User: A tyrosine on a helix of my target, the GxxExxY protein from Opitutae, is surrounded by side chains of an 85-residue minibinder. How do the two fit together?

Target: MDEAEIEKLIYKVIGAAMTVHSKIGYGLREKTYERALVVELQHLGIQYSQQSSYPVIYRDVKVDEYIPDLEVEDAVIVDTKTIENIGDYELGQMLTYLRFTQKTTGLIINFKHPSLQWRKVTLTPS

Starting binder: QDIDEFLLEAVQEFLKKAREYRDDKEGMRRALRQFLYKLRKNGISLDELLQFIQQNGRLDDDDRDFFAEIYIENREEFFEFFFGR

Co-folded model of the target and the binder:
Amino acid sequence: MDEAEIEKLIYKVIGAAMTVHSKIGYGLREKTYERALVVELQHLGIQYSQQSSYPVIYRDVKVDEYIPDLEVEDAVIVDTKTIENIGDYELGQMLTYLRFTQKTTGLIINFKHPSLQWRKVTLTPS
Amino acid sequence: QDIDEFLLEAVQEFLKKAREYRDDKEGMRRALRQFLYKLRKNGISLDELLQFIQQNGRLDDDDRDFFAEIYIENREEFFEFFFGR
Repeated sequence: MDEAEIEKLIYKVIGAAMTVHSKIGYGLREKTYERALVVELQHLGIQYSQQSSYPVIYRDVKVDEYIPDLEVEDAVIVDTKTIENIGDYELGQMLTYLRFTQKTTGLIINFKHPSLQWRKVTLTPS
Repeated sequence: QDIDEFLLEAVQEFLKKAREYRDDKEGMRRALRQFLYKLRKNGISLDELLQFIQQNGRLDDDDRDFFAEIYIENREEFFEFFFGR
């Protein structure tokens, strides 16, 4: 998937999240928003996986396994949050996820507040 | 040149027209194109527009919900405008 297609996909997912947030409001559990977003992606015909698994290897030993909450179209890692603010910790965590999954783009969506918040995170090669 | 004030006025004007043209596909399409052209002329990105729609406290919930509906229903026109050339 090229950069232009990934960019369109990001805004499709943001649109889906806007619909979820508008229809069910704020103040619910993080997992509720994750599940609602999945329903909306299904409604829109957007492919996703919640069961992708990525090994964490240190010195040739598998020490952990990362399973993203949501991976959209095999291209974008999506985290749903109900936190006060999307800050440096969440951005750094997403960068770590992008390195382990070898994806270039992630999206953090915060449903905590009356207004929807998001951050697009891009892992740029040096 | 207050970008939030510009966007508030532009979005509110657009939504008023969109409500008037709800059953008029050609009128709605013209109103949407005029709105998007105004945004381009002022250098507004899709991200800035969507952030404003979701985060500006002076839009009421009905306007926010209606814009979201229009965006979802017309997403290809938004994408062609912002990402096509």

Advisor: All structures and outcomes here are computed, not measured in an experiment. The tyrosine is the target's Y11, on a helix that also presents K8, K12, G15, M18 and S22, with W118 on a nearby strand. The binder's third helix lies across Y11, M18 and W118, while its fourth follows the target helix. Each mutant is made from the best design so far, the parent.

User: Binder residues L46, L50 and F83 all touch the target's Y11, and Y71 hydrogen-bonds to its backbone. Would ordering L46E/L50Y/Y71R/F83Q give me a better binder?

Advisor: No, a far worse one is predicted, with no reliable placement on the target. Putting charged and polar groups into the hydrophobic rim around Y11 probably costs too much, though no single edit can be blamed.

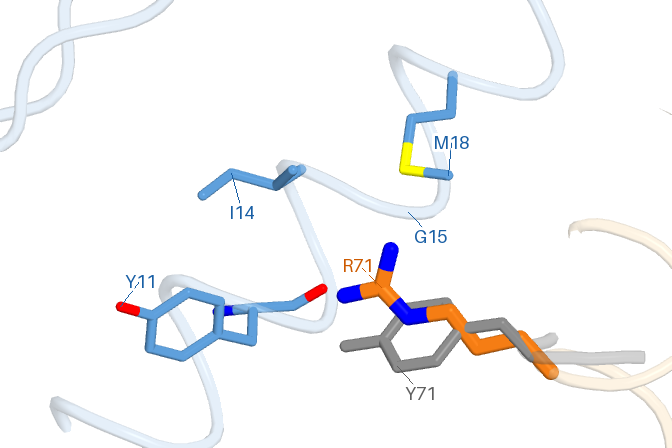
Y71R is laid onto the parent's pose, with the old side chain gray, the new one orange, and target residues Y11, I14, G15 and M18 blue. In every panel, a dashed line is a polar contact in that particular model; the text counts only contacts that most of the models share.

User: L50 rests against target residues Y11, M18 and W118, and F83 against E7, K8 and Y11. Does L50H/F83I bind less well than the parent?

Advisor: Yes, less well, by prediction, and its position is uncertain. Histidine may be too polar for that hydrophobic patch, or isoleucine too short to replace the ring.

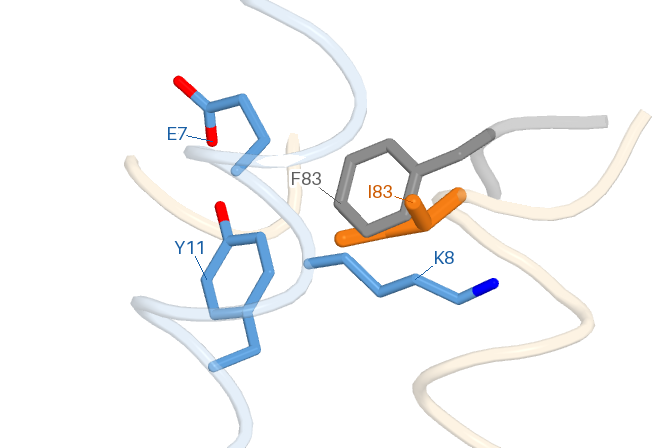
F83I is shown with target residues E7, K8 and Y11.

User: A68 only grazes the target's M18. Does the binder attach better after A68F?

Advisor: No, it is expected to attach less well. No dependable structure shows why, but a rigid ring may be too bulky for the space.

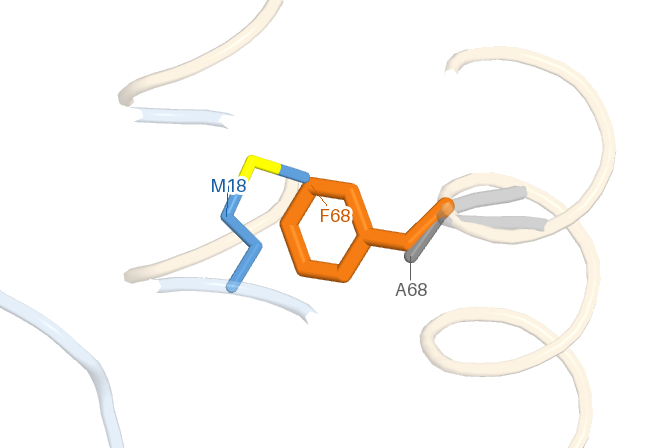
A68F is laid onto the parent's pose beside the target's M18.

User: D47 lies against the target's Y11 and hydrogen-bonds to both it and W118. Is D47A better, worse or equivalent?

Advisor: A worse binder, as modelled, with no settled pose. Alanine's side chain cannot accept hydrogen bonds, so the edit probably removes a polar anchor between the two rings.

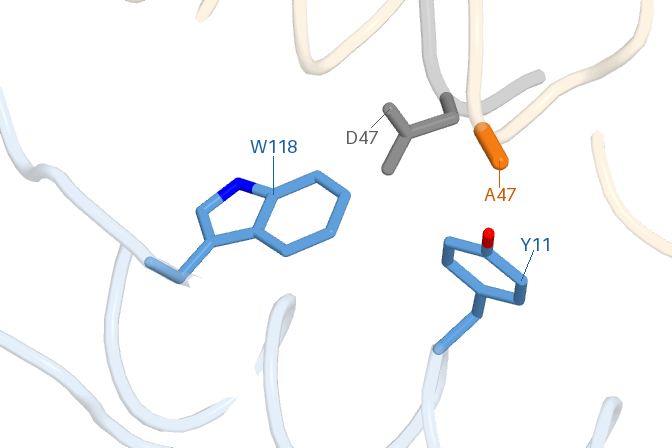
D47A is shown with target residues Y11 and W118.

User: Q51 leans on the target's W118. Tighter or looser binding after Q51E?

Advisor: Looser, the prediction says, without trustworthy contacts to inspect. Glutamate has nearly the shape of glutamine, so the added negative charge is the likely problem.

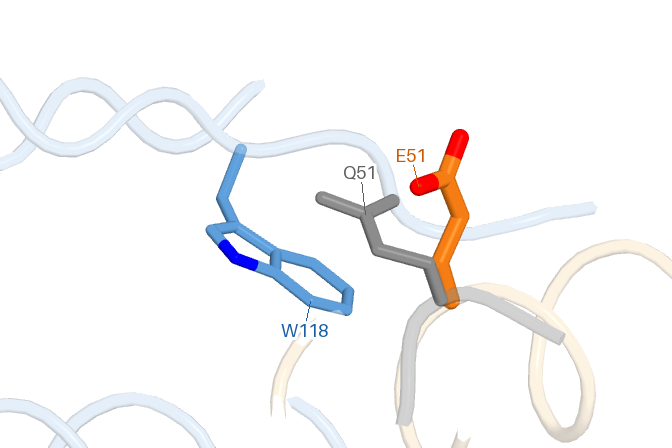
Q51E appears beside the target's W118.

User: F79 sits against target residues K8, Y11 and K12. Does F79W improve, impair or maintain binding?

Advisor: It is predicted to impair it. The mutant finds no convincing fit, perhaps because the larger indole does not sit well among the tyrosine and the lysine chains.

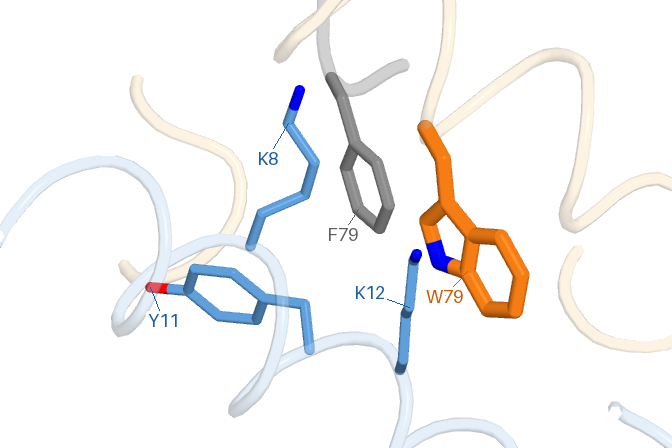
F79W is shown with target residues K8, Y11 and K12.

User: Back to L50, which bridges the target's Y11, M18 and W118. Would L50V alone give me a better binder?

Advisor: No, a worse one is predicted, and its placement is unclear. Valine is hydrophobic but shorter and branched nearer the backbone, which suggests that reach and shape matter here.

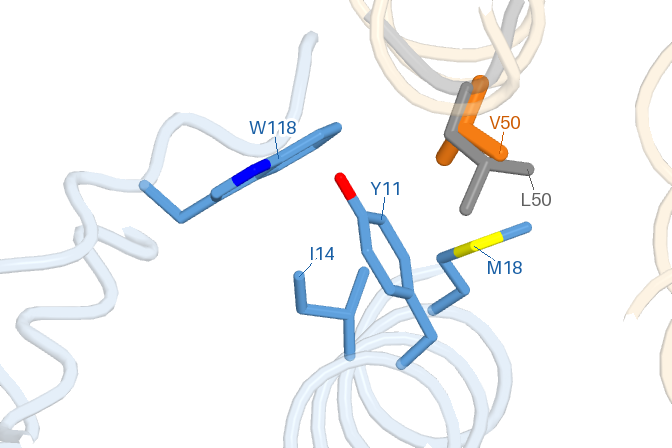
L50V is shown among target residues Y11, I14, M18 and W118.

User: R75 just brushes the target's K12. Does R75V bind less well than the parent?

Advisor: No, it is predicted to bind better, and becomes the parent. V75 packs against K12, and removing a positive charge beside that lysine plausibly helps. Elsewhere, binder residues Q54, A68 and I72 gain contacts with the target's S115, M18 and L44, respectively, while D47 lets go of Y11 and F79 of K12.

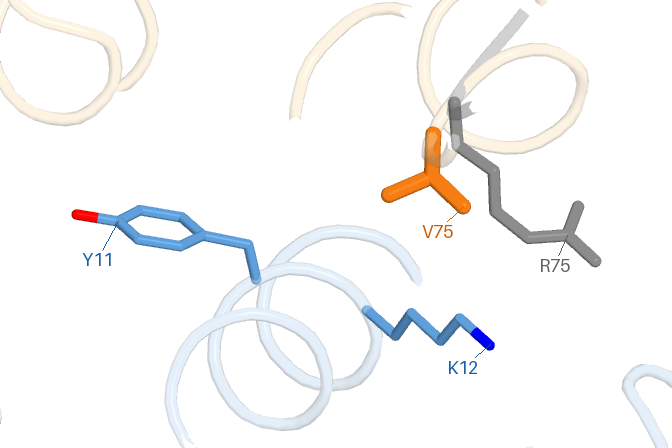
R75V is shown with target residues Y11 and K12.

User: Q54 touches the target's M18, L116 and W118, with hydrogen bonds to S115 and L116, and V75 touches K12. Does the binder attach better after Q54M/V75Q?

Advisor: Yes, it attaches better in the prediction, so both edits carry forward. M54 gives up those hydrogen bonds but keeps the packing and adds the target's H21, as might suit a flexible, nonpolar chain. Q75 stays on K12 and hydrogen-bonds to Y11's backbone. The binder's D47 regains Y11 and Y71 reaches M18, though E76 loses its salt bridges to K8 and K12. Either edit could account for the gain.

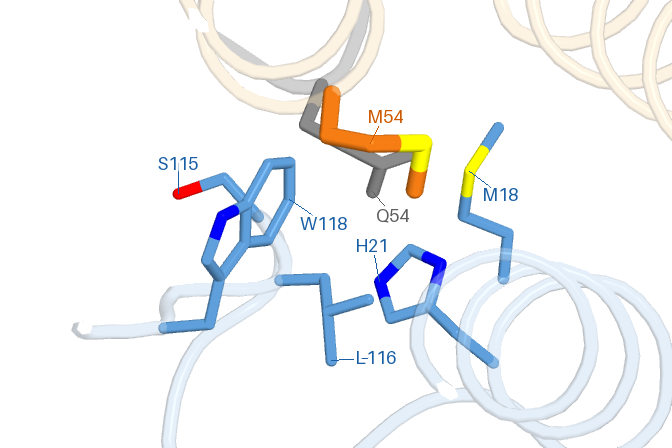
Q54M is shown with target residues M18, H21, S115, L116 and W118.

User: In this parent, F79 contacts the target's K8, Y11 and K12. How do you rate F79D?

Advisor: A far worse binder, by prediction. D79 keeps only K8. An acid near two lysines looks attractive, but the ring's cover over Y11 and the lysines' hydrocarbon stems seems to be worth much more.

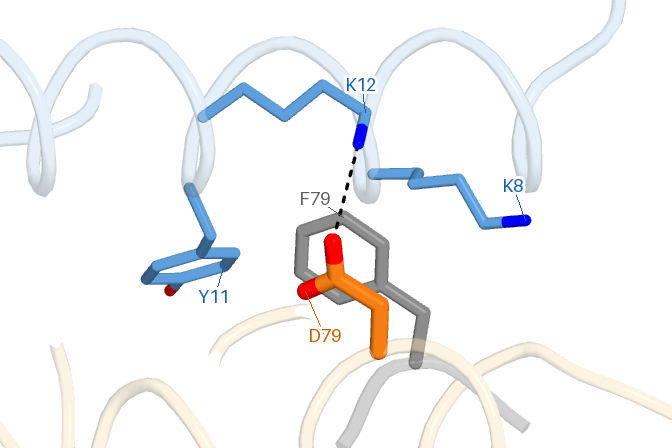
F79D is shown with target residues K8, Y11 and K12.

User: L50, Q51 and M54 all touch the target's W118, and F83 meets E7, K8 and Y11. Tighter or looser after L50V/Q51M/M54H/F83R?

Advisor: Much looser, as computed, with no credible pose. L50V was already unfavorable alone, and more polar residues at 54 and 83 may add to the damage, but their shares cannot be separated.

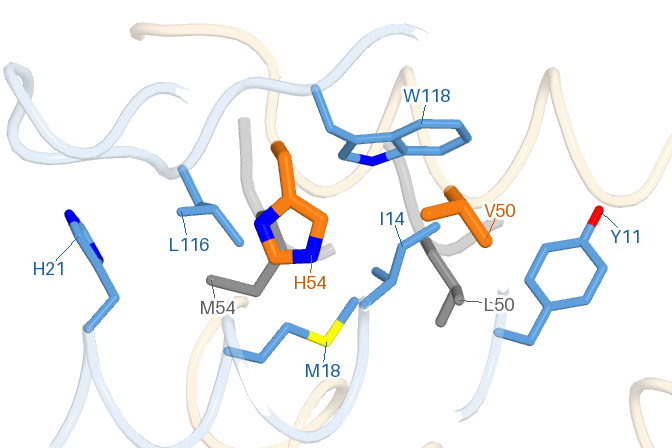
M54H and L50V are shown with target residues Y11, I14, M18, H21, L116 and W118.

User: I72 lies over the target's G15. What is your estimate for I72N?

Advisor: It is expected to improve binding, and joins the parent. N72 still covers G15 and now hydrogen-bonds to its backbone and to the target's T19. Glycine leaves the helix backbone accessible, which probably suits a small amide.

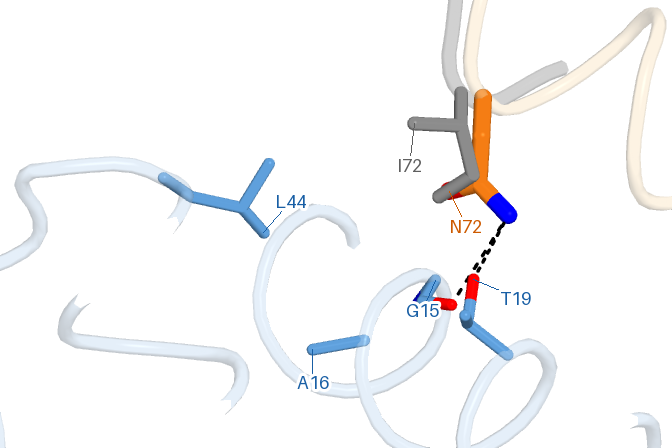
I72N is shown with target residues G15, A16, T19 and L44.

User: L46, L50 and F83 flank the target's Y11, and D65 hydrogen-bonds to its S22. Would L46F/L50R/D65G/F83L be a better binder to order?

Advisor: No, it is predicted to be far worse, and cannot be placed reliably. Arginine in the hydrophobic patch is one suspect. Glycine also removes the group that bonds to S22 and may loosen the binder's helix, but neither edit is isolated.

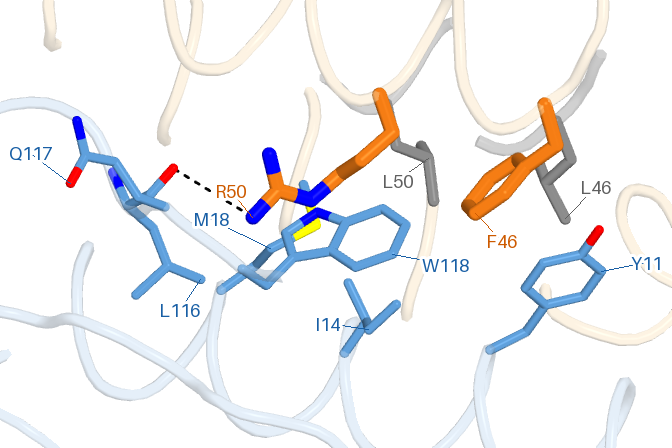
L50R and L46F are shown with target residues including Y11, M18 and W118.

User: L46 touches the target's Y11, while Q51 rests on W118 and now hydrogen-bonds to its backbone. Does L46H/Q51N bind less well?

Advisor: Yes, far less well in the prediction. H46 and N51 keep the same neighbors, but the backbone bond is gone. So are hydrogen bonds from the binder's D47, Q55 and Y71 to the target's W118, L116 and Y11, respectively. The pair seems to disturb the fit well beyond the edited sites.

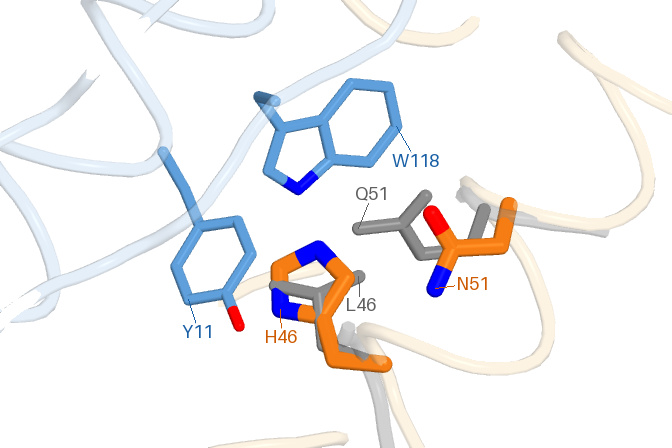
Q51N and L46H are shown with target residues Y11 and W118.

User: Given Q51's packing and hydrogen bond at the target's W118, does the binder attach better after Q51T alone?

Advisor: No, it is modelled to attach about as before, and the parent stays. T51 hardly reaches W118, so that bond looks dispensable. This casts suspicion on L46H in the previous mutant, although asparagine need not behave like threonine.

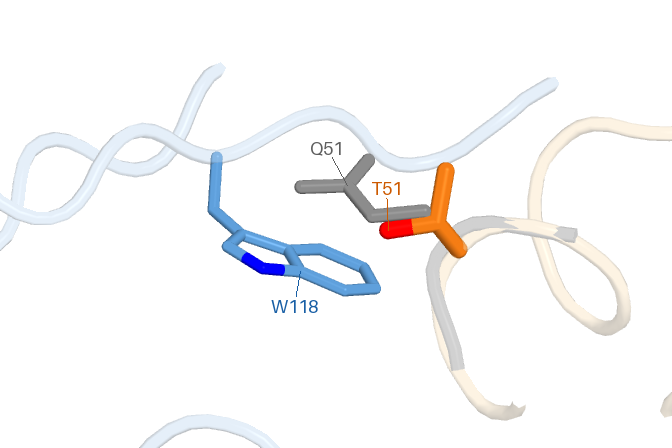
Q51T appears beside the target's W118.

User: Q51, A68 and Q75 touch the target's W118, M18 and K12, respectively, and F81 has no consistent contact. Evaluate Q51T/A68I/Q75V/F81V.

Advisor: A better binder is predicted, and all four edits are kept. I68 spans the target's M18 and T19, and V75 meets Y11 and K12. T51 only skims W118, and V81 still has no steady partner. The binder's N56 gains the target's P114 and S115, and E76 regains its salt bridge to K12, while D47 and M54 lose W118 and Q55 its bond to L116. Added nonpolar packing along the target helix may explain the gain, with isoleucine fitting where phenylalanine apparently did not, but the credit belongs to the set.

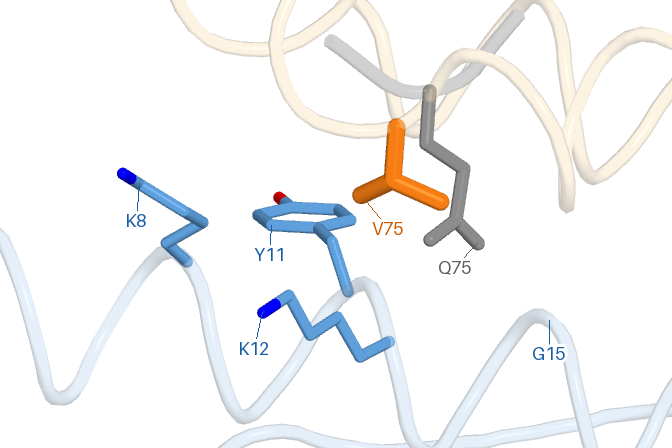
Q75V is shown with target residues K8, Y11, K12 and G15.

User: Y71 covers the target's G15 and bonds to Y11's backbone, and F79 now lies on A4, E7 and K8. Tighter or looser after Y71P/F79Y?

Advisor: Much looser, by prediction, with no clear pose. Proline cannot make that bond and tends to break helices, so it is the likelier cause, though the added hydroxyl at 79 may also hurt.

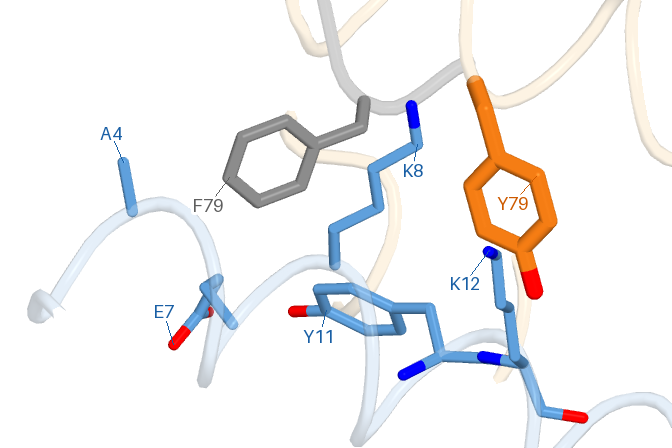
F79Y is shown with target residues A4, E7, K8, Y11 and K12.

User: Q55, in a binder loop, makes only glancing contact with the target's S115. Does Q55S improve, impair or maintain binding?

Advisor: It is expected to maintain it, so the parent is unchanged. S55 touches S115 just as lightly, which suggests that this side chain contributes little.

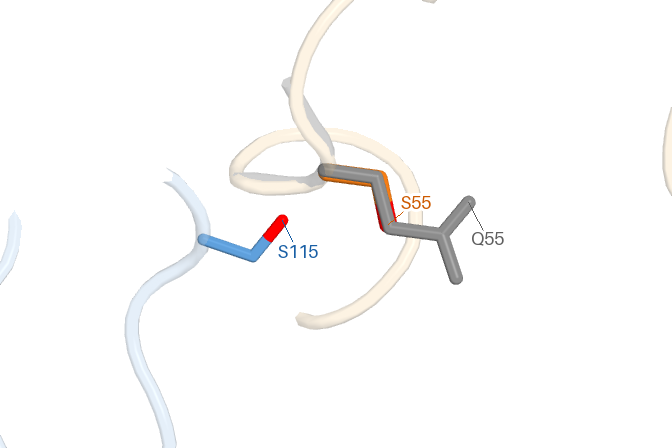
Q55S appears beside the target's S115.

User: Which design comes out best overall?

Advisor: The one carrying Q51T/Q54M/A68I/I72N/R75V/F81V. It is predicted to bind far better than the start, with a confidently modelled interface.

Its sequence: QDIDEFLLEAVQEFLKKAREYRDDKEGMRRALRQFLYKLRKNGISLDELLTFIMQNGRLDDDDRDFFIEIYNENVEEFFEVFFGR

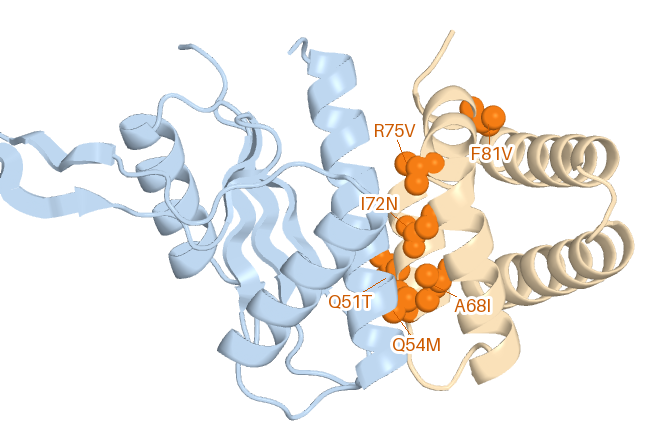
The final complex has the target in pale blue and the binder in pale orange, with side chains that differ from the start as orange spheres.

User: What does this target want from a binder?

Advisor: The predictions favor hydrophobic cover around the target's Y11 from binder residues L46, L50, V75 and F83, with hydrogen bonds from D47 and Y71. Leucine at 50 also reaches the target's M18 and W118, and phenylalanine at 79 covers the start of the target helix. Nonpolar M54 and I68 flank M18, though each arrives alongside other edits.

Polar side chains are favored where they have a partner, most clearly N72 at the target's G15 and T19. D65 also pairs with the target's S22, and E76 with K12. Binder positions 51 and 55 tolerate threonine and serine, respectively.

The predictions argue against shortening L50, stripping D47 to alanine, glutamate at 51, phenylalanine at 68, arginine at 75, and tryptophan or aspartate at 79. From combined edits only, they also disfavor charged or polar replacements in the hydrophobic rim around the target's Y11, and proline in the binder's fourth helix.